User: The target is the HK97 gp10 family phage protein from Nocardia cyriacigeorgica.

Target sequence: MNVLPDLTEVVAQLDDADDESAFGQVSARERLGKLDEDVRSSLATYLDESSALWVTASIDDPLDPAAKRVVSIGYSTDGTWAWPSYWGYFVRQYGVEVPAEFVAHARERKFVPAVLDRDALRAAEREFENLLG

Starting minibinder: MSKKLIIFIVREILKYAKNFDPEEVIKLIEEYADDDDEEDLKKRVLELLEEMEKYYKDRGDDVGAELFKSVREYIKNR

Computed backbone of the complex, before any changes:
């Protein structure tokens, strides 16, 4: 299973924030508007509407303090990849560049969101847990 | 729900809970995980999350209270 990194601006800032992210971090600010516009809406929908491993609540957008409760905390999956659930928001809102390997994967799936059944979701959960240690 | 996933989820929400030392909370949960089965760990974690939710609610921090409430409800239903 492959995992998208956290966005640095979303993760709560500590002196050693890299130790807080199991799958690394990348800066959203450094990647603003770099995603190809032809995939932005489809990729955001794929990221938002695929299955949830776990989802809790939303926090405010760290790039726009007026945007309240729009950044979803949790993890989503299509059974092959997992990602922080908020990635779709940053893709749709800011065109944040997503790693090309993931974009190619989502394109092969024709950006059809992955709605996993119970058994497939539990299998994805076990794969995710195995990455944790 | 596995012990590893419970610990990961709690660690993730602690990134946004600035008034607690994440390391102290996780150390306590890991000690429970060493001694308890999954059902007993789940009960202890749910009690801890309820205390943390109350802490933020008492201080008027709705974002913090909602994070812990939502995780508590997720874990309870799994």
């Amino acid at each position: 299973m492959n995992v998208l990194p956290d966005l640095t601006e979303v993760v709560a800032q500590l002196d050693d924030a890299d130790d807080e992210s199991a799958f690394g971090q990348v800066s959203a600010r450094e990647r603003l508007g770099k995603l190809d516009e032809d995939v932005r809406s489809s990729l955001a929908t794929y990221l938002d509407e695929s299955s949830a491993l776990w989802v809790t609540a939303s926090i405010d957008d760290p790039l726009d303090p007026a945007a309240k409760r729009v950044v979803s905390i949790g993890y989503s999956t299509d059974g092959t990849w997992a990602w922080p659930s908020y990635w779709g928001y940053f893709v749709r809102q800011y065109g944040v560049e997503v790693p090309a390997e993931f974009v190619a994967h989502a394109r092969e799936r024709k950006f059809v969101p992955a709605v996993l059944d119970r058994d497939a979701l539990r299998a994805a959960e076990r794969e995710f847990e195995n990455l944790l240690g | 729900m596995s012990k590893k996933l419970i610990i990961f989820i709690v660690r993730e929400i602690l990134k946004y809970a600035k008034n607690f030392d994440p390391e102290e909370v996780i150390k306590l949960i890991e000690e429970y995980a060493d001694d308890d089965d999954e059902e007993d760990l789940k009960k202890r974690v749910l009690e801890l999350l309820e205390e943390m939710e109350k802490y933020y609610k008492d201080r008027g921090d709705d974002v913090g209270a909602e994070l812990f409430k939502s995780v508590r409800e997720y874990i309870k239903n799994r």

Reply: All structures and outcomes here are computed, with each predicted complex judged at its interface, and none is measured.

User: What does F8Y/L67I do to the starting design, our initial reference? Binder F8 nestles among target F23, W54, Y75, F128 and L132, while L67 rests on target A57 and I73.

Reply: The pair underperforms in silico and is dropped. Y8 loses target F23 and Y75, and I67 only grazes T56 and A57. A hydroxyl may suit the hydrophobic pocket poorly, or branched isoleucine may lack leucine's reach.

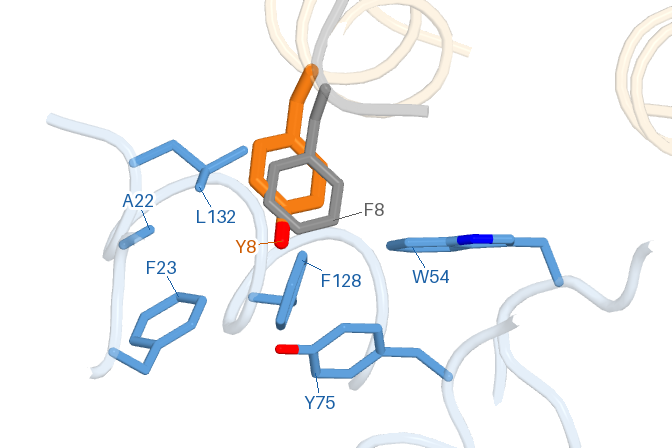
F8Y among target F23, W54, Y75, F128 and L132, with the old side chain gray, the new one orange and the target blue. Here and below, any dashes link polar atoms that lie close in one sampled model; a bond that most other predictions lack is treated as absent in the text.

User: What about K43E in helix 3, where the lysine has no lasting target contact?

Reply: It is predicted to be neutral, so the reference stays. Glutamate also stays clear of the target, which probably explains why reversing the charge matters little.

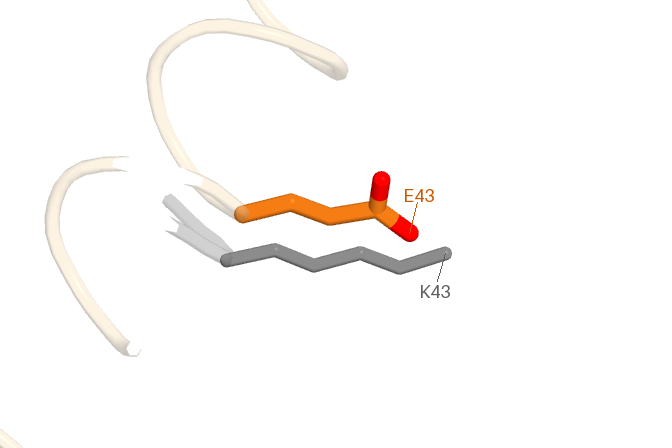
K43E, with no target residue near enough to draw.

User: And E12L/L67I? Binder E12 lies against target W54, close to the like-charged D6, and L67 touches target A57 and I73.

Reply: Computed binding goes down, and neither mutation is kept. The model cannot place this binder reliably, so contacts offer no explanation. Both steps containing L67I fare worse, though neither tests it alone.

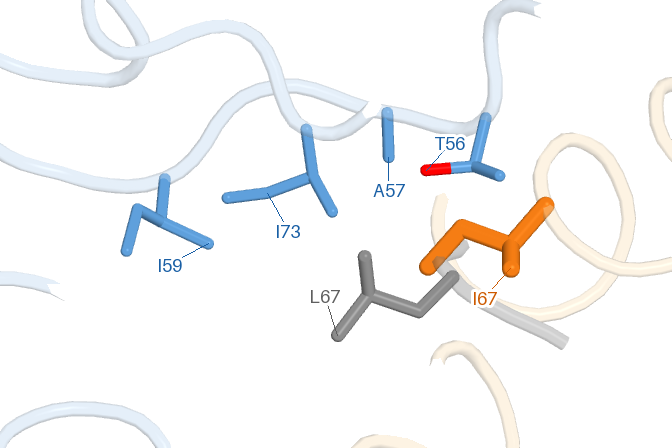
L67I near target T56, A57, I59 and I73.

User: How does Y74W fare? This helix 4 tyrosine leans on target W54 and hydrogen-bonds to the backbone of L53.

Reply: It outperforms in silico and becomes the reference. W74 gives up the hydrogen bond but lies along target L53, W54 and V55, while binder L67 gains a backbone hydrogen bond with target T56. The broader ring probably covers this strand more fully.

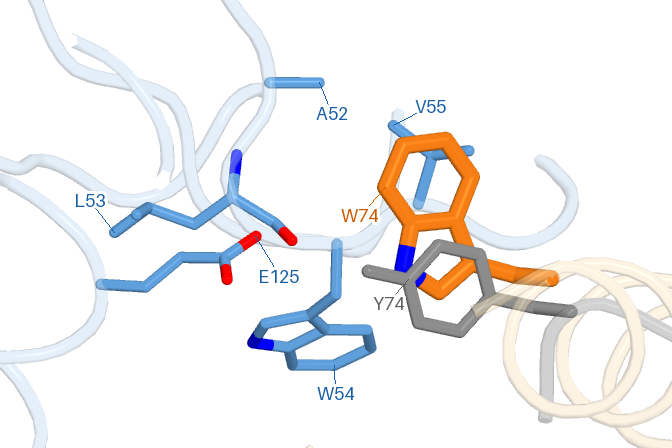
Y74W beside target L53, W54 and V55.

User: What happens with R11K/P22M/V71A? Binder R11 and P22 have no stable partners, while V71 touches target W54 and T56 and makes a backbone hydrogen bond with T56.

Reply: The score is essentially unchanged, and so is the reference. K11 remains unengaged, M22 reaches target E20, and A71 only brushes T56. Small gains and losses may cancel.

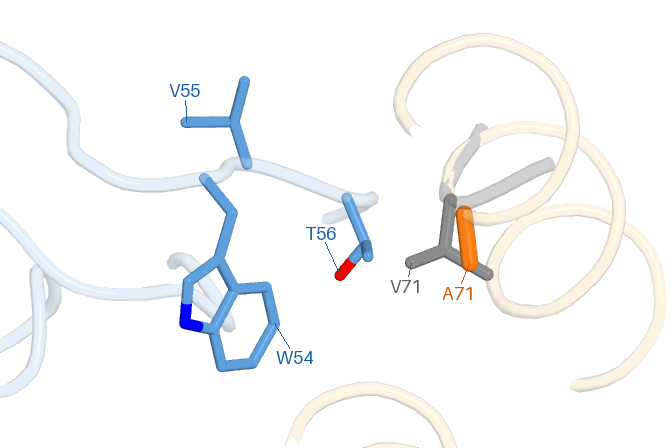
V71A facing target W54, V55 and T56.

User: Then V71S/W74V? Binder V71 sits on target W54 and T56, and W74 spans L53 to V55.

Reply: This is predicted to be strongly deleterious and is discarded. No reliable binding arrangement emerges. Shrinking the tryptophan while making its neighbour polar plausibly strips hydrophobic cover from the strand.

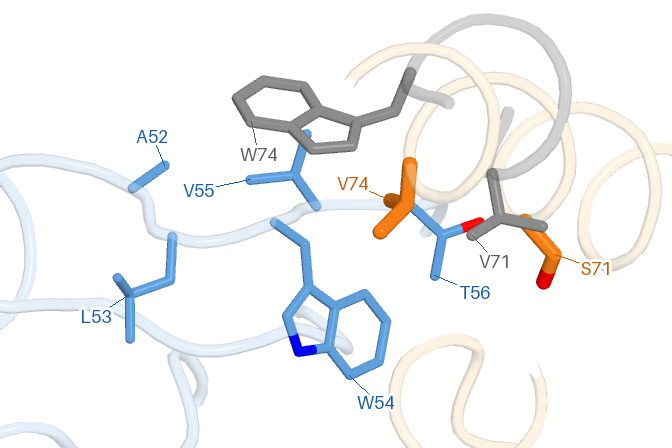
V71S/W74V overlaid on the reference pose, near target L53, W54, V55 and T56.

User: What of L5M/P22M/E66D? Binder L5 contacts target F128 and E129, P22 has no steady partner, and E66 skims target T56, A57 and R69.

Reply: The combination is expected to help and becomes the reference. D66 forms a salt bridge with target R69, M5 keeps leucine's partners, and M22 makes no lasting contact. The shorter acid may meet the arginine better, but its contribution is not isolated.

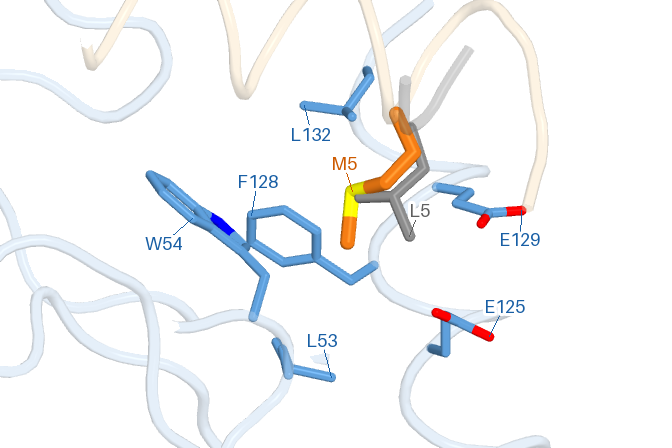
L5M near target W54, F128, E129 and L132.

User: How about I9L/I13E/K15R in helix 1? Binder I9 touches target W54, I13 grazes T56, and K15 hydrogen-bonds to the backbone of target E20.

Reply: Computed binding falls sharply, so the reference stands. The predicted placement is too uncertain to read contacts from. A charge on the helix's hydrophobic face could be costly, though any of these mutations may contribute.

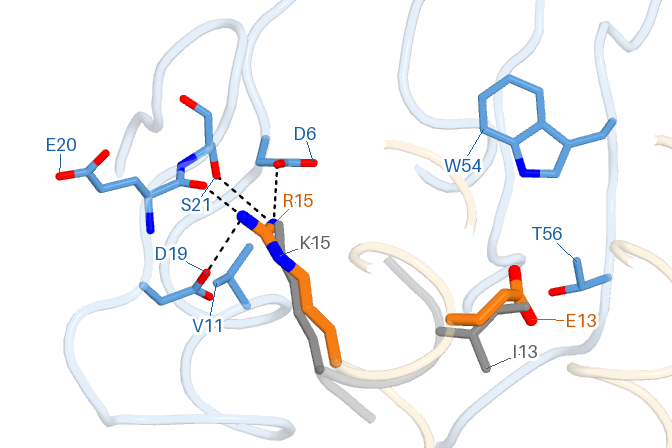
I13E and K15R near target D6, E20, W54 and T56.

User: And K4R/I9L/S70G? Binder K4 hydrogen-bonds to the backbone of target G133, I9 meets W54, and S70 rests against T56 and A57.

Reply: It is inferior by the score and is set aside. R4 loses the hydrogen bond, L9 still meets target W54, and G70 makes only glancing contact. Binder F8 also slips off target F23, suggesting a slightly shifted helix 1.

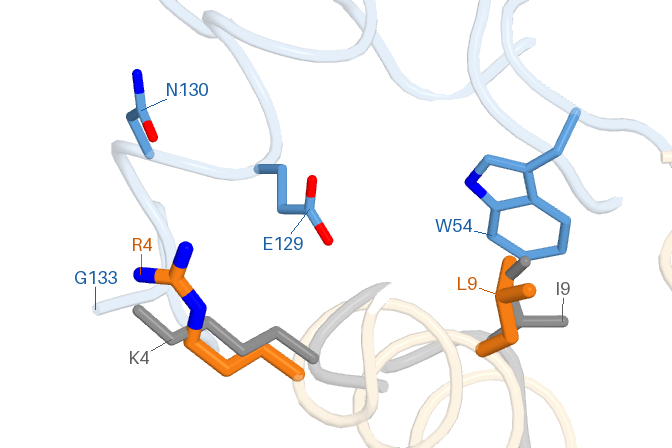
K4R and I9L near target W54, E129 and G133.

User: What does S2K/F8V do? Binder S2 hydrogen-bonds to target E129, and F8 fills the pocket lined by F23, Y75 and F128.

Reply: It is expected to hurt badly and is not kept. The model finds no dependable pose. Valine is probably too small for the pocket, although losing the serine may matter too.

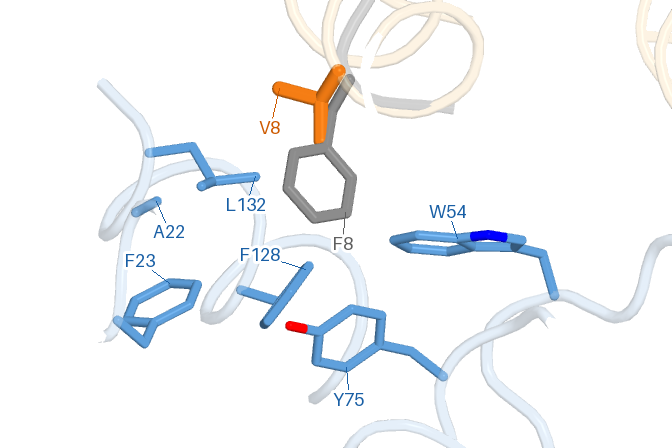
F8V among target F23, W54, Y75, F128 and L132.

User: What about K18P/V71A? Binder loop residue K18 just reaches target Q13, and V71 lies on target W54 and T56.

Reply: Computed binding goes up, making this the reference. P18 settles against target A12 and Q13, and A71 retains the backbone hydrogen bond with T56. Binder R11 gains a salt bridge with target D15, and binder L14 a backbone hydrogen bond with Q13. Proline may stiffen the loop in a useful shape, but V71A could share the credit.

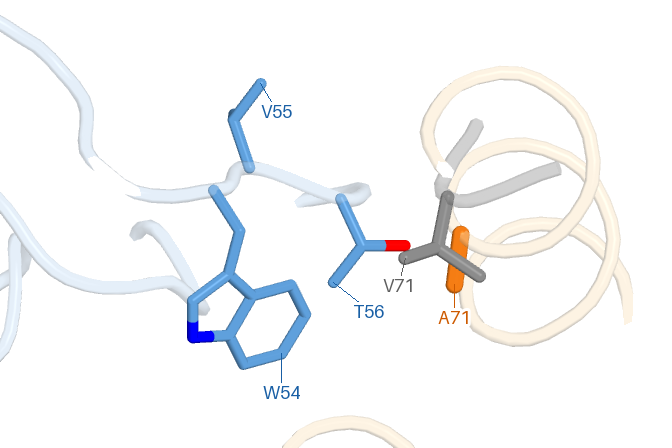
V71A next to target W54, V55 and T56.

User: How does I9L/R78K compare? Binder I9 contacts target W54, and R78 forms a salt bridge with target E125.

Reply: It underperforms in silico, leaving the reference in place. Both contacts survive, so they don't explain the drop, though binder L67 loses its hydrogen bond with target T56. Every step containing I9L fares worse, always alongside other mutations.

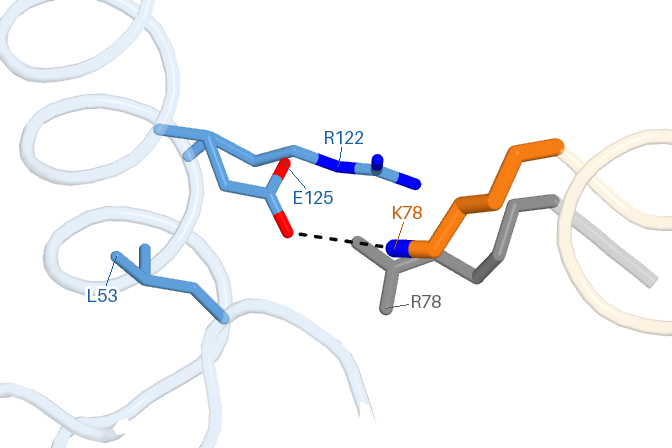
R78K near target L53, R122 and E125.

User: And K4H/D66N/A71V? Binder K4 grazes target E129, L132 and G133, D66 pairs with R69, and A71 makes a backbone hydrogen bond with T56.

Reply: This is far inferior by the score and is dropped. H4 disengages, N66 loses the salt bridge, and V71 regains contact with target W54. Binder R11 also parts from target D15. Since valine served in earlier references, the lost charge pairs are likelier causes.

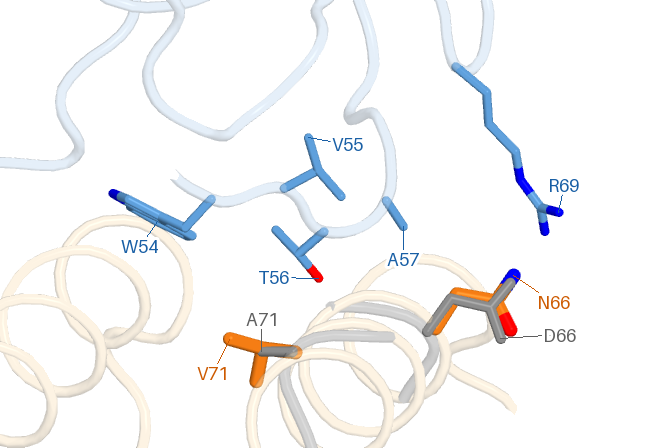
D66N and A71V near target W54, T56, A57 and R69.

User: What happens with N19D/E23K/S70G? Binder N19 has no steady partner, E23 sits near the like-charged target D15 and D16, and S70 touches target T56 and A57.

Reply: The set is predicted to be beneficial and becomes the reference. K23 lies against target D15, D19 stays unengaged, and G70 skims V55 and T56. Relief of charge repulsion is the likeliest reason, especially as S70G also appears in a step that fares worse.

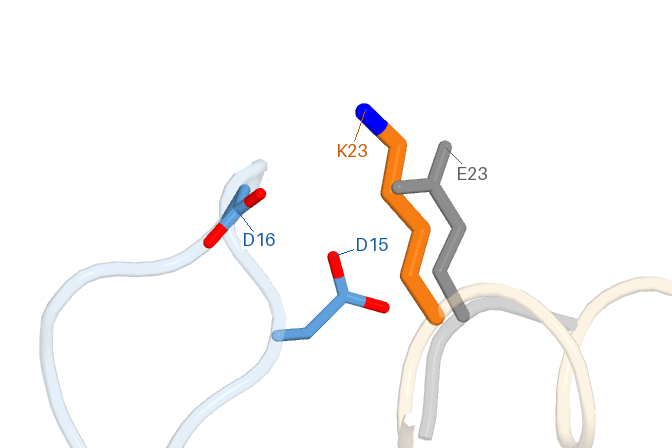
E23K beside target D15 and D16.

User: What about D21M, at a binder loop position with no lasting target contact?

Reply: It is expected to hurt, so aspartate stays. M21 finds no partner either, yet binder R11 loses target D15, and binder L14 and K15 lose backbone hydrogen bonds with Q13. The aspartate may act indirectly, by shaping the loop.

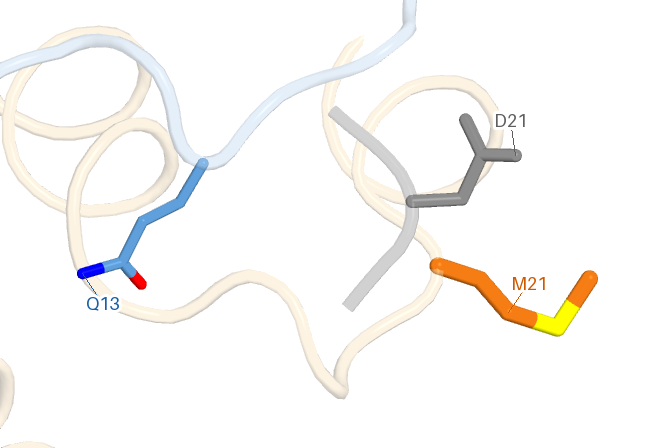
D21M near target Q13.

User: And F8V/I13E/L14T? Binder F8 occupies its pocket, I13 touches target W54, and L14 makes a backbone hydrogen bond with target Q13.

Reply: Computed binding drops steeply, and the reference holds. V8 misses target F23 and Y75, and T14 lets go of Q13. E13 hydrogen-bonds to target W54 and T56, but that may not repay the cost of burying a charge and underfilling the pocket.

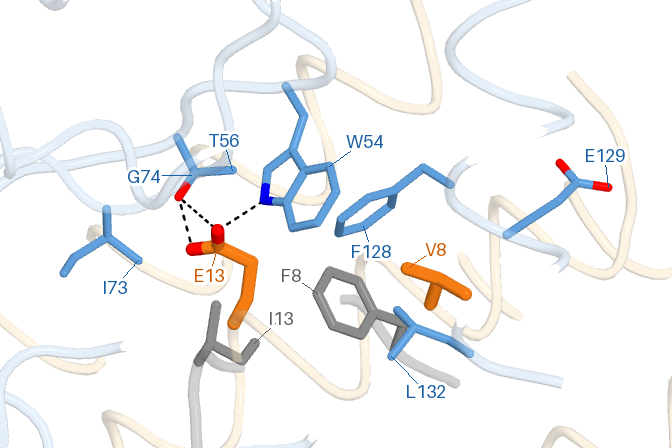
F8V and I13E near target W54, T56, F128 and L132.

User: Which design is best overall?

Reply: The reference reached with N19D/E23K/S70G, which also carries Y74W, L5M/P22M/E66D and K18P/V71A. It far outperforms the start in silico, and its interface is predicted with confidence.

Final sequence: MSKKMIIFIVREILKYAPDFDMKEVIKLIEEYADDDDEEDLKKRVLELLEEMEKYYKDRGDDVGADLFKGAREWIKNR

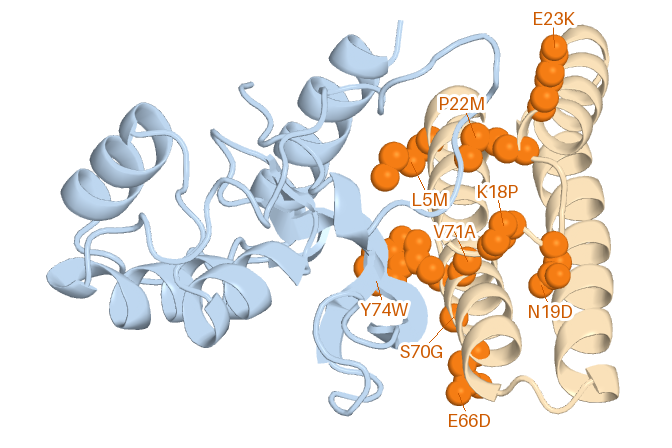
The final complex, with the target pale blue, the binder pale orange and side chains that differ from the start as orange spheres.

User: What does this target want from a binder?

Reply: The predictions favor a hydrophobic core, with binder F8 in the pocket of target F23, Y75, F128 and L132, and a large aromatic, W74, along target L53 to V55. Binder M5, I9 and I13 surround target W54, while Y16 and L67 cover target I59 and I73. Small residues are accepted at binder positions 70 and 71.

Around that core they favor complementary charges: binder D66 by target R69, R78 by E125, K15 by D6, and R11 and K23 by D15. The binder loop holding P18 and D21 appears to support backbone bonds with target Q13.

They disfavor methionine at binder position 21 and, judging only from combined mutations, tyrosine or valine at 8, leucine at 9, glutamate at 13, isoleucine at 67, a small residue at 74 and the loss of the acid at 66.